# Minibinder variants against FliS

The target was the flagellar secretion chaperone FliS from Pseudomonadota.

Target sequence: MNGLQAYQRVNTQTSIVDADPHKLIQLLYDGALERINMAKARMQAKDFEGKGRLISKTMEIVGGLRSFLDFEKGGELAERLETLYDYMERTLFEANRYNDAAKLDEVARLLRQIKEGWDGIRGEVLSGQQAAV

Starting binder sequence: NSKKDRELSPETIALLVGGLIFFLKIMKKAKKSDDKEEVKEYLKAAKEMYKEQKKARKKFGKDNPFAGKLFKIVLDLLEDLKDYEKEKIEKL

All structures and outcomes here were computed, so the labels reflect predictions rather than measured affinities.

## 1. Binder positions 29, 41 and 42

The edits were lysine 29 to glutamate, glutamate 41 to aspartate and tyrosine 42 to leucine. Lys29 lay near the like-charged target Arg9, Glu41 hydrogen-bonded to the backbone of target Met1, and Tyr42 had no stable contact. Predicted binding was far weaker than that of the reference, the starting design. No reliable complex emerged, leaving the cause unresolved.

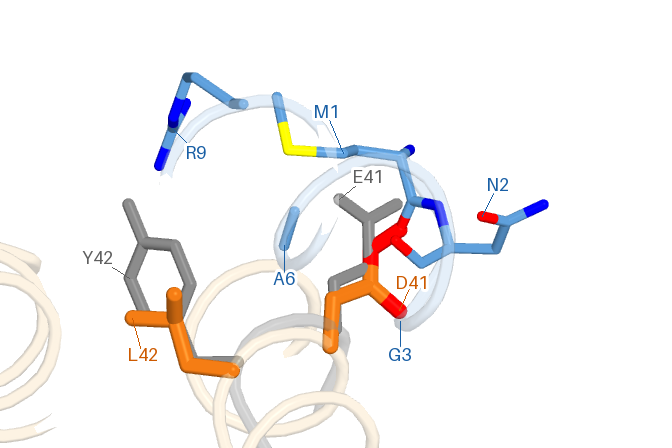
Glutamate 41 to aspartate and tyrosine 42 to leucine near target Met1 and Arg9, with old side chains gray, new ones orange and target residues blue. In every panel, a dashed line is a polar contact in that particular model; the text follows the consensus of the predictions, so the two can differ.

## 2. Binder position 24

Leucine 24, which rested against target Asp30, was changed to serine. The edit sharply reduced predicted affinity. Serine kept no stable contact, probably being too small and polar to replace leucine's packing.

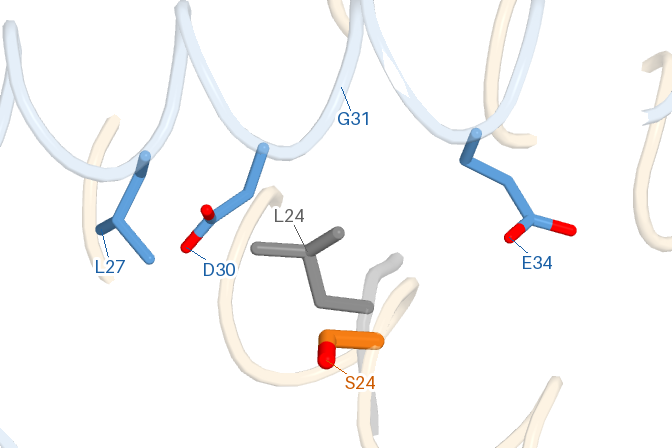
Leucine 24 to serine near target Leu27, Asp30 and Glu34.

## 3. Binder position 24

The same leucine 24, beside target Asp30, was changed to asparagine. The binding outlook was strongly negative, although asparagine hydrogen-bonded to Asp30. Together, the serine and asparagine variants suggested that nonpolar bulk mattered more here than a polar bond.

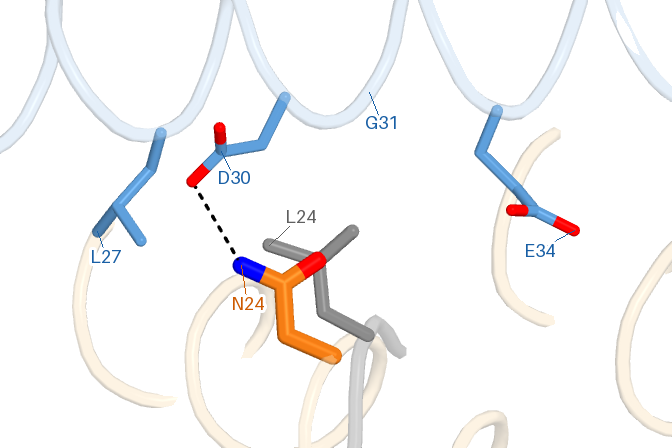
Leucine 24 to asparagine near target Asp30 and Gly31.

## 4. Binder positions 23, 24, 76 and 77

This variant combined phenylalanine 23 to tyrosine, leucine 24 to isoleucine, aspartate 76 to proline and leucine 77 to tyrosine. Phe23 and Leu24 touched target Glu34 and Asp30, respectively, while Asp76 and Leu77 met target Arg35. Modelled binding fell far below the reference, with no dependable placement. Proline may have disrupted the third helix, but its effect was not isolated.

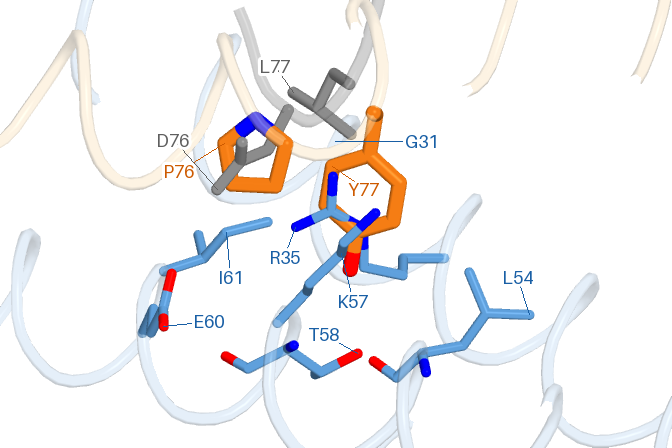
Leucine 77 to tyrosine and aspartate 76 to proline, overlaid on the reference pose near target Arg35 and Lys57.

## 5. Binder positions 41, 45, 77 and 80

The edits were glutamate 41 to threonine, alanine 45 to leucine, leucine 77 to glutamate and aspartate 80 to lysine. The first three residues touched target Met1, Gly3 and Arg35, respectively, and Asp80 formed salt bridges with target Arg35 and Lys57. The combination greatly reduced predicted affinity and gave no credible complex. Placing lysine opposite two positive charges plausibly contributed.

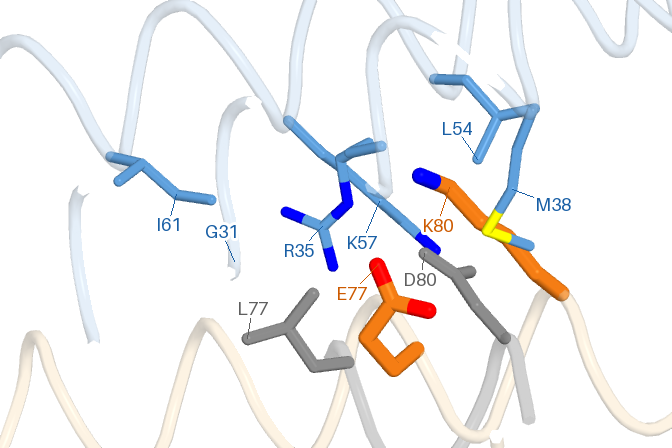
Aspartate 80 to lysine and leucine 77 to glutamate, overlaid on the reference pose near target Arg35 and Lys57.

## 6. Binder positions 41, 48, 49 and 76

This variant combined glutamate 41 to aspartate, glutamate 48 to methionine, methionine 49 to lysine and aspartate 76 to glycine. Glu41 met target Met1, Glu48 grazed target Leu4, and Met49 lay against target Tyr7. Asp76 bonded through its backbone to target Arg35 but sat near the like-charged target Glu60.

The binding outlook was positive, and the variant became the reference. Asp41 hydrogen-bonded to target Asn2, Met48 covered target Leu4 and Tyr7, and Lys49 kept the Tyr7 contact while bonding to target Asn11. Gly76 retained the backbone bond without the charge conflict. Better N-terminal packing and less repulsion may both have helped.

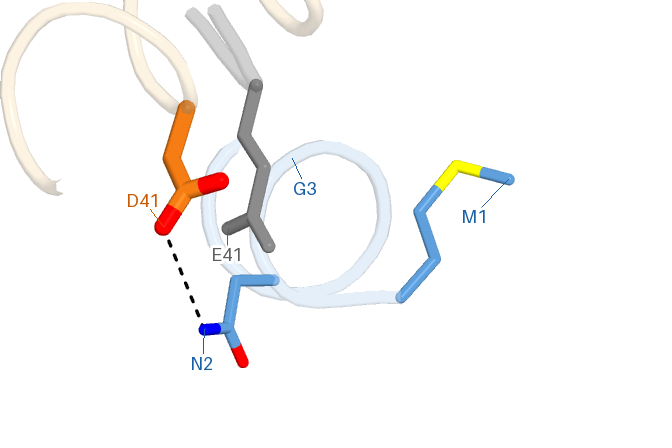
Glutamate 41 to aspartate beside target Met1, Asn2 and Gly3.

## 7. Binder positions 13, 14 and 29

The edits were isoleucine 13 to leucine, alanine 14 to lysine and lysine 29 to glutamate. Ile13 touched target Ala19, Asp20 and Pro21, Ala14 brushed target Ala19, and Lys29 no longer had a stable partner. Predicted binding was stronger, making this the new reference.

Leu13 additionally reached target Leu24, a possible but unisolated source of the gain. Asp41 and Glu29 had now both appeared in improved designs, casting suspicion on the Tyr42 replacement in variant 1, though the backgrounds differed.

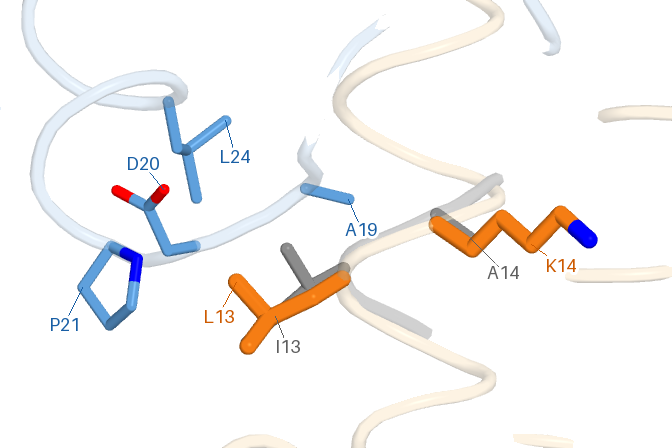
Isoleucine 13 to leucine and alanine 14 to lysine near target Ala19, Pro21 and Leu24.

## 8. Binder positions 13, 22, 27 and 80

This variant combined leucine 13 to isoleucine, phenylalanine 22 to tyrosine, methionine 27 to alanine and aspartate 80 to tryptophan. Leu13 lay by target Pro21, Phe22 by target Tyr7 and Val10, and Met27 by target Glu34 and Met38, while Asp80 held its salt bridges. Predicted affinity dropped steeply, and the binder could not be placed reliably. Loss of the salt bridges and methionine's packing were both plausible causes.

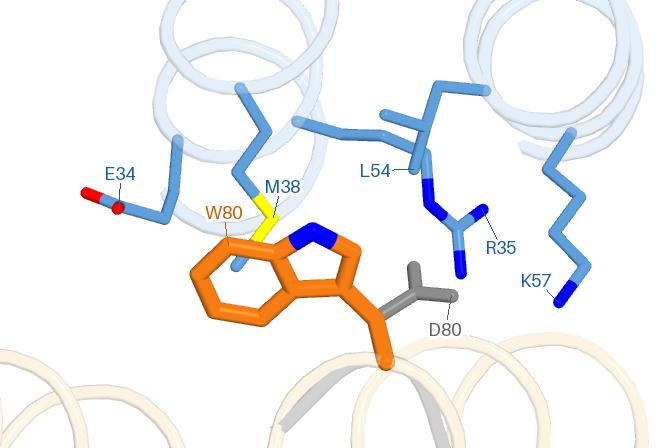
Aspartate 80 to tryptophan, overlaid on the reference pose near target Arg35, Met38 and Lys57.

## 9. Binder position 52

Glutamate 52, hydrogen-bonded to target Tyr7, was changed to lysine. The binding outlook was neutral, and the reference was retained. Lysine only skimmed target Tyr7 and Asn11, suggesting that the bond was dispensable.

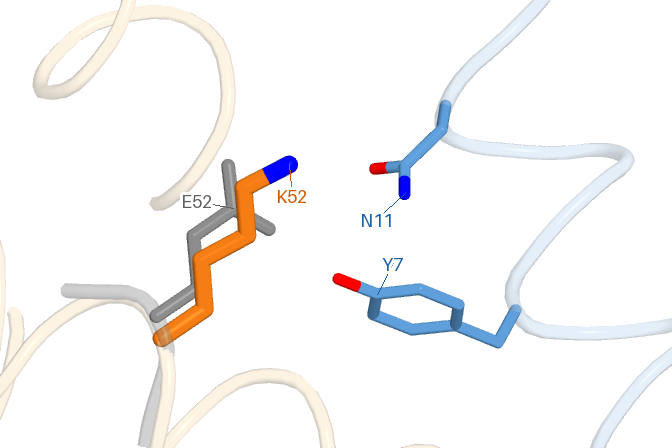
Glutamate 52 to lysine near target Tyr7 and Asn11.

## 10. Binder position 21

Isoleucine 21, which contacted target Thr14, Val17 and Leu27, was changed to alanine. Modelled binding was stronger, and the variant became the reference. Alanine kept only the Thr14 contact, and binder Lys25 shifted from target Gln13 to Thr14. The smaller residue may have eased crowding, though the contacts alone did not explain the gain.

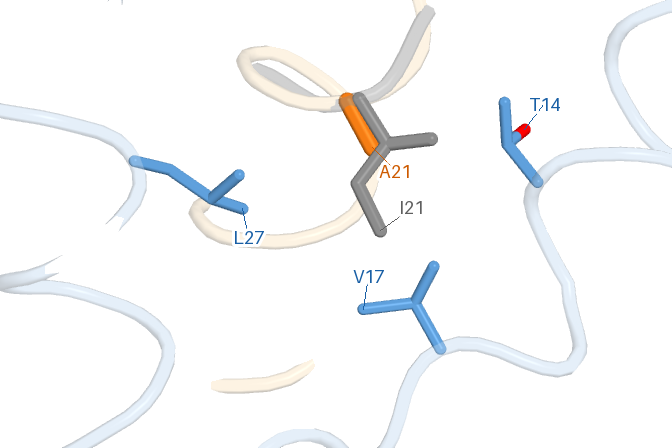
Isoleucine 21 to alanine near target Thr14, Val17 and Leu27.

## 11. Binder positions 13, 30 and 65

The edits were leucine 13 to threonine, alanine 30 to serine and proline 65 to alanine. Only Leu13 had stable contacts, with target Asp20, Pro21 and Leu24. The set was neutral for predicted affinity and was not kept. Threonine lost only the contact with target Leu24, which therefore seemed inessential.

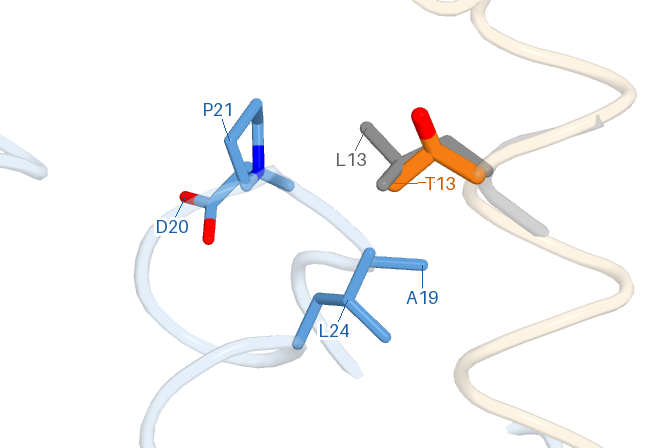
Leucine 13 to threonine near target Asp20, Pro21 and Leu24.

## 12. Binder position 22

Phenylalanine 22, lying against target Tyr7, Val10 and Asn11, was changed to glutamate. The binding outlook was strongly negative. Glutamate made no lasting contact, and binder Ala21, Lys25 and Asp41 also lost contacts. The ring probably anchored a largely nonpolar patch ill suited to a charge.

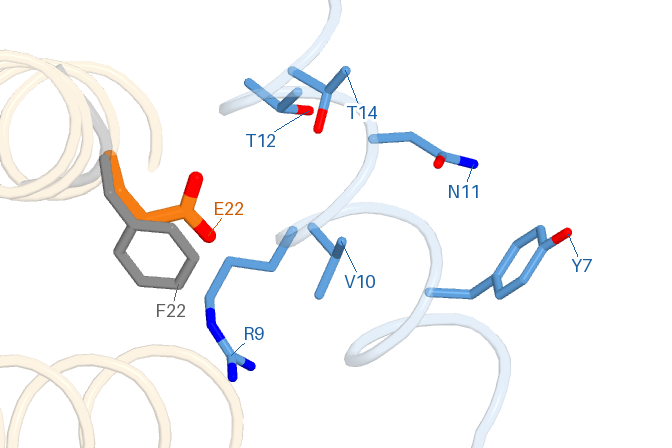
Phenylalanine 22 to glutamate near target Tyr7, Val10 and Asn11.

## 13. Binder positions 14, 20, 26 and 41

This variant combined lysine 14 to phenylalanine, leucine 20 to phenylalanine, isoleucine 26 to arginine and aspartate 41 to methionine. Lys14 grazed target Ala19, Leu20 touched target Leu27 and Leu28, Ile26 met target Val10, and Asp41 bonded to the backbone of target Gly3. Predicted binding was far weaker than the reference's. Both phenylalanines added packing, but Arg26 and Met41 lost contact, suggesting a poorer hold on the target's N-terminal helix.

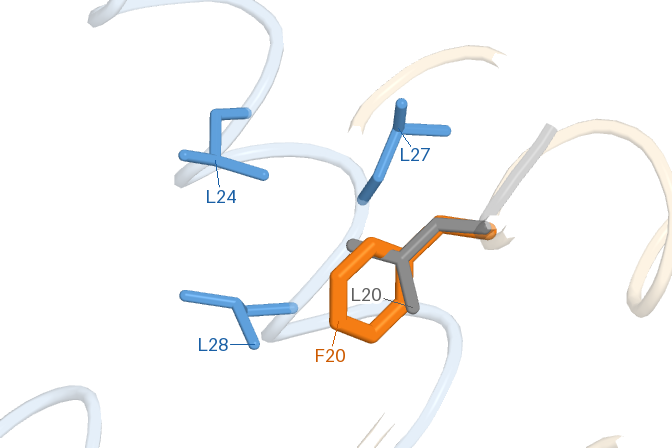
Leucine 20 to phenylalanine near target Leu24, Leu27 and Leu28.

## 14. Binder position 75

Leucine 75, which had no stable target contact, was changed to isoleucine. Predicted affinity was essentially unchanged, and the reference stood. Isoleucine likewise stayed clear of the target, as expected for a conservative edit outside the interface.

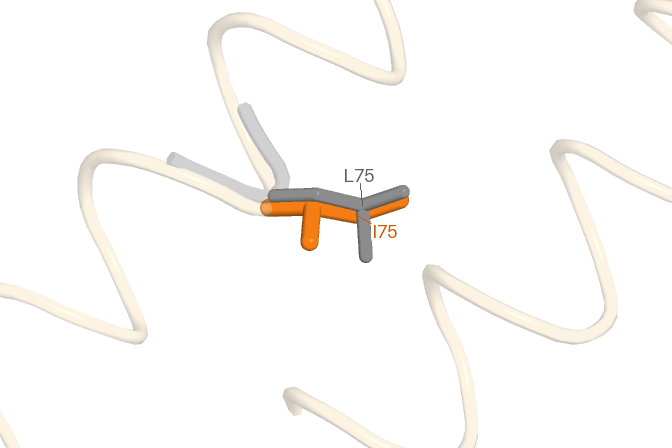
Leucine 75 to isoleucine, with no target residue near enough to draw.

## 15. Binder positions 13, 14 and 45

The edits were leucine 13 to phenylalanine, lysine 14 to leucine and alanine 45 to threonine. Leu13 sat by target Pro21, Lys14 grazed target Ala19, and Ala45 touched target Ala6 and Tyr7. The binding outlook was strongly negative. All three replacements gained partners, but binder Ala21 and Phe22 lost target Thr14 and Asn11, respectively. Added bulk may have disturbed the neighboring fit.

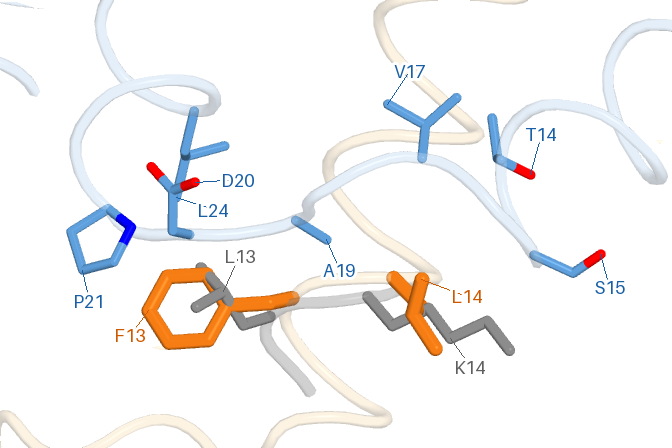
Leucine 13 to phenylalanine and lysine 14 to leucine near target Ser15, Ala19 and Pro21.

## 16. Binder positions 26, 38, 48 and 66

This variant combined isoleucine 26 to serine, glutamate 38 to arginine, methionine 48 to valine and phenylalanine 66 to tyrosine. Ile26 touched target Val10, Met48 target Leu4 and Tyr7, and Phe66 target Ser67 and Phe68; Glu38 had no stable partner. Computed binding was far weaker than the reference's. The binder shifted and none of the new residues held a contact, perhaps because several nonpolar patches were disturbed together.

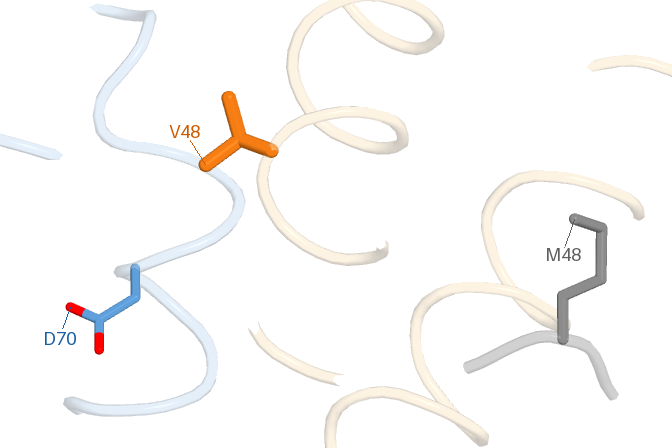
Methionine 48 to valine near target Asp70, with the reference binder overlaid on the new pose.

## 17. Binder position 20

Leucine 20, packed against target Leu27 and Leu28, was changed to methionine. The edit left predicted affinity about the same and was not adopted. Methionine kept both contacts, apparently supplying equivalent nonpolar bulk.

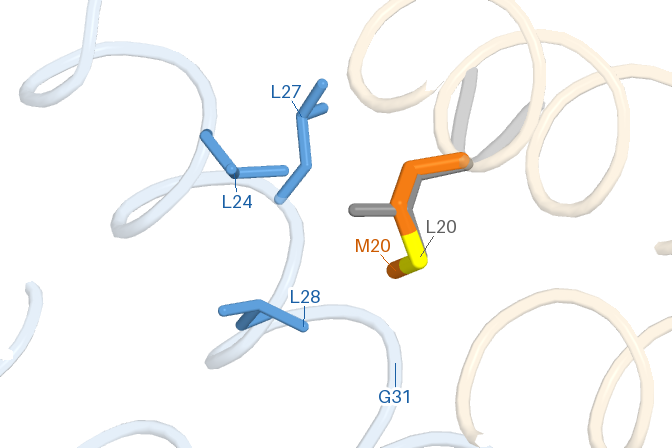
Leucine 20 to methionine near target Leu27 and Leu28.

## 18. Binder positions 45, 66 and 73

The edits were alanine 45 to glycine, phenylalanine 66 to leucine and isoleucine 73 to leucine. Ala45 touched target Ala6 and Tyr7, Phe66 target Ser67 and Phe68, and Ile73 target Ile61. The binding outlook was negative. Gly45 and Leu66 made only marginal contact, which probably outweighed Leu73 reaching target Glu60 and a new salt bridge between binder Glu29 and target Arg9.

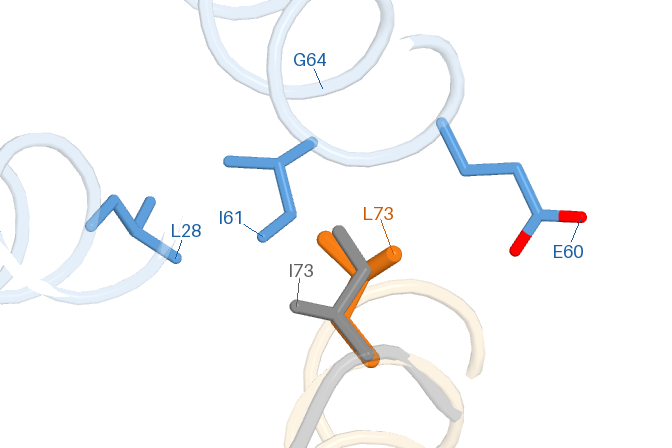
Isoleucine 73 to leucine near target Glu60 and Ile61.

## The resulting design

Variant 10 was best overall, carrying the edits of variants 6, 7 and 10. Its complex was confidently modelled, with predicted binding far stronger than the starting design's.

Final binder sequence: NSKKDRELSPETLKLLVGGLAFFLKIMKEAKKSDDKEEVKDYLKAAKMKYKEQKKARKKFGKDNPFAGKLFKIVLGLLEDLKDYEKEKIEKL

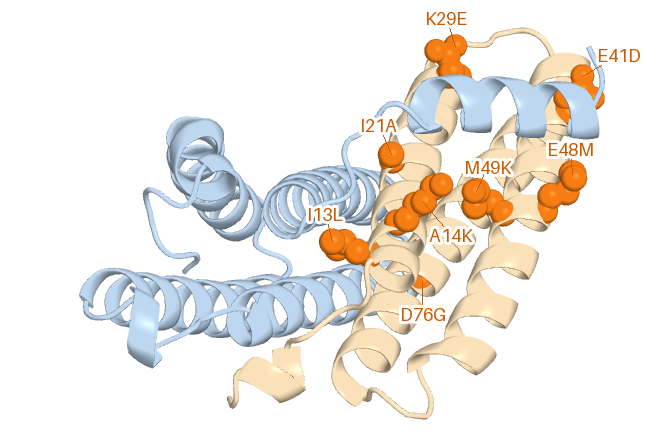
The final complex, with the target pale blue, the binder pale orange and side chains differing from the start as orange spheres.

## What the predictions favored

The clearest preferences on the binder were an aromatic Phe22 against target Tyr7 and Val10, a nonpolar Leu24 beside target Asp30, and a small Ala21 facing target Thr14. Leucine or methionine suited position 20, against target Leu27 and Leu28.

Grouped edits gave more tentative support for binder Asp41, Ala45, Met48 and Lys49 along the target's N-terminal helix, nonpolar Ile26 at target Val10, and Phe66 at target Phe68. They also favored an acidic residue at binder position 80, between target Arg35 and Lys57, and possibly none at 76, near target Glu60.

The predictions argued against a charge at binder position 22, small polar residues at 24 and, less certainly, proline at 76 or added bulk at 13, 14 and 45 together. Extra contacts alone did not ensure stronger predicted binding.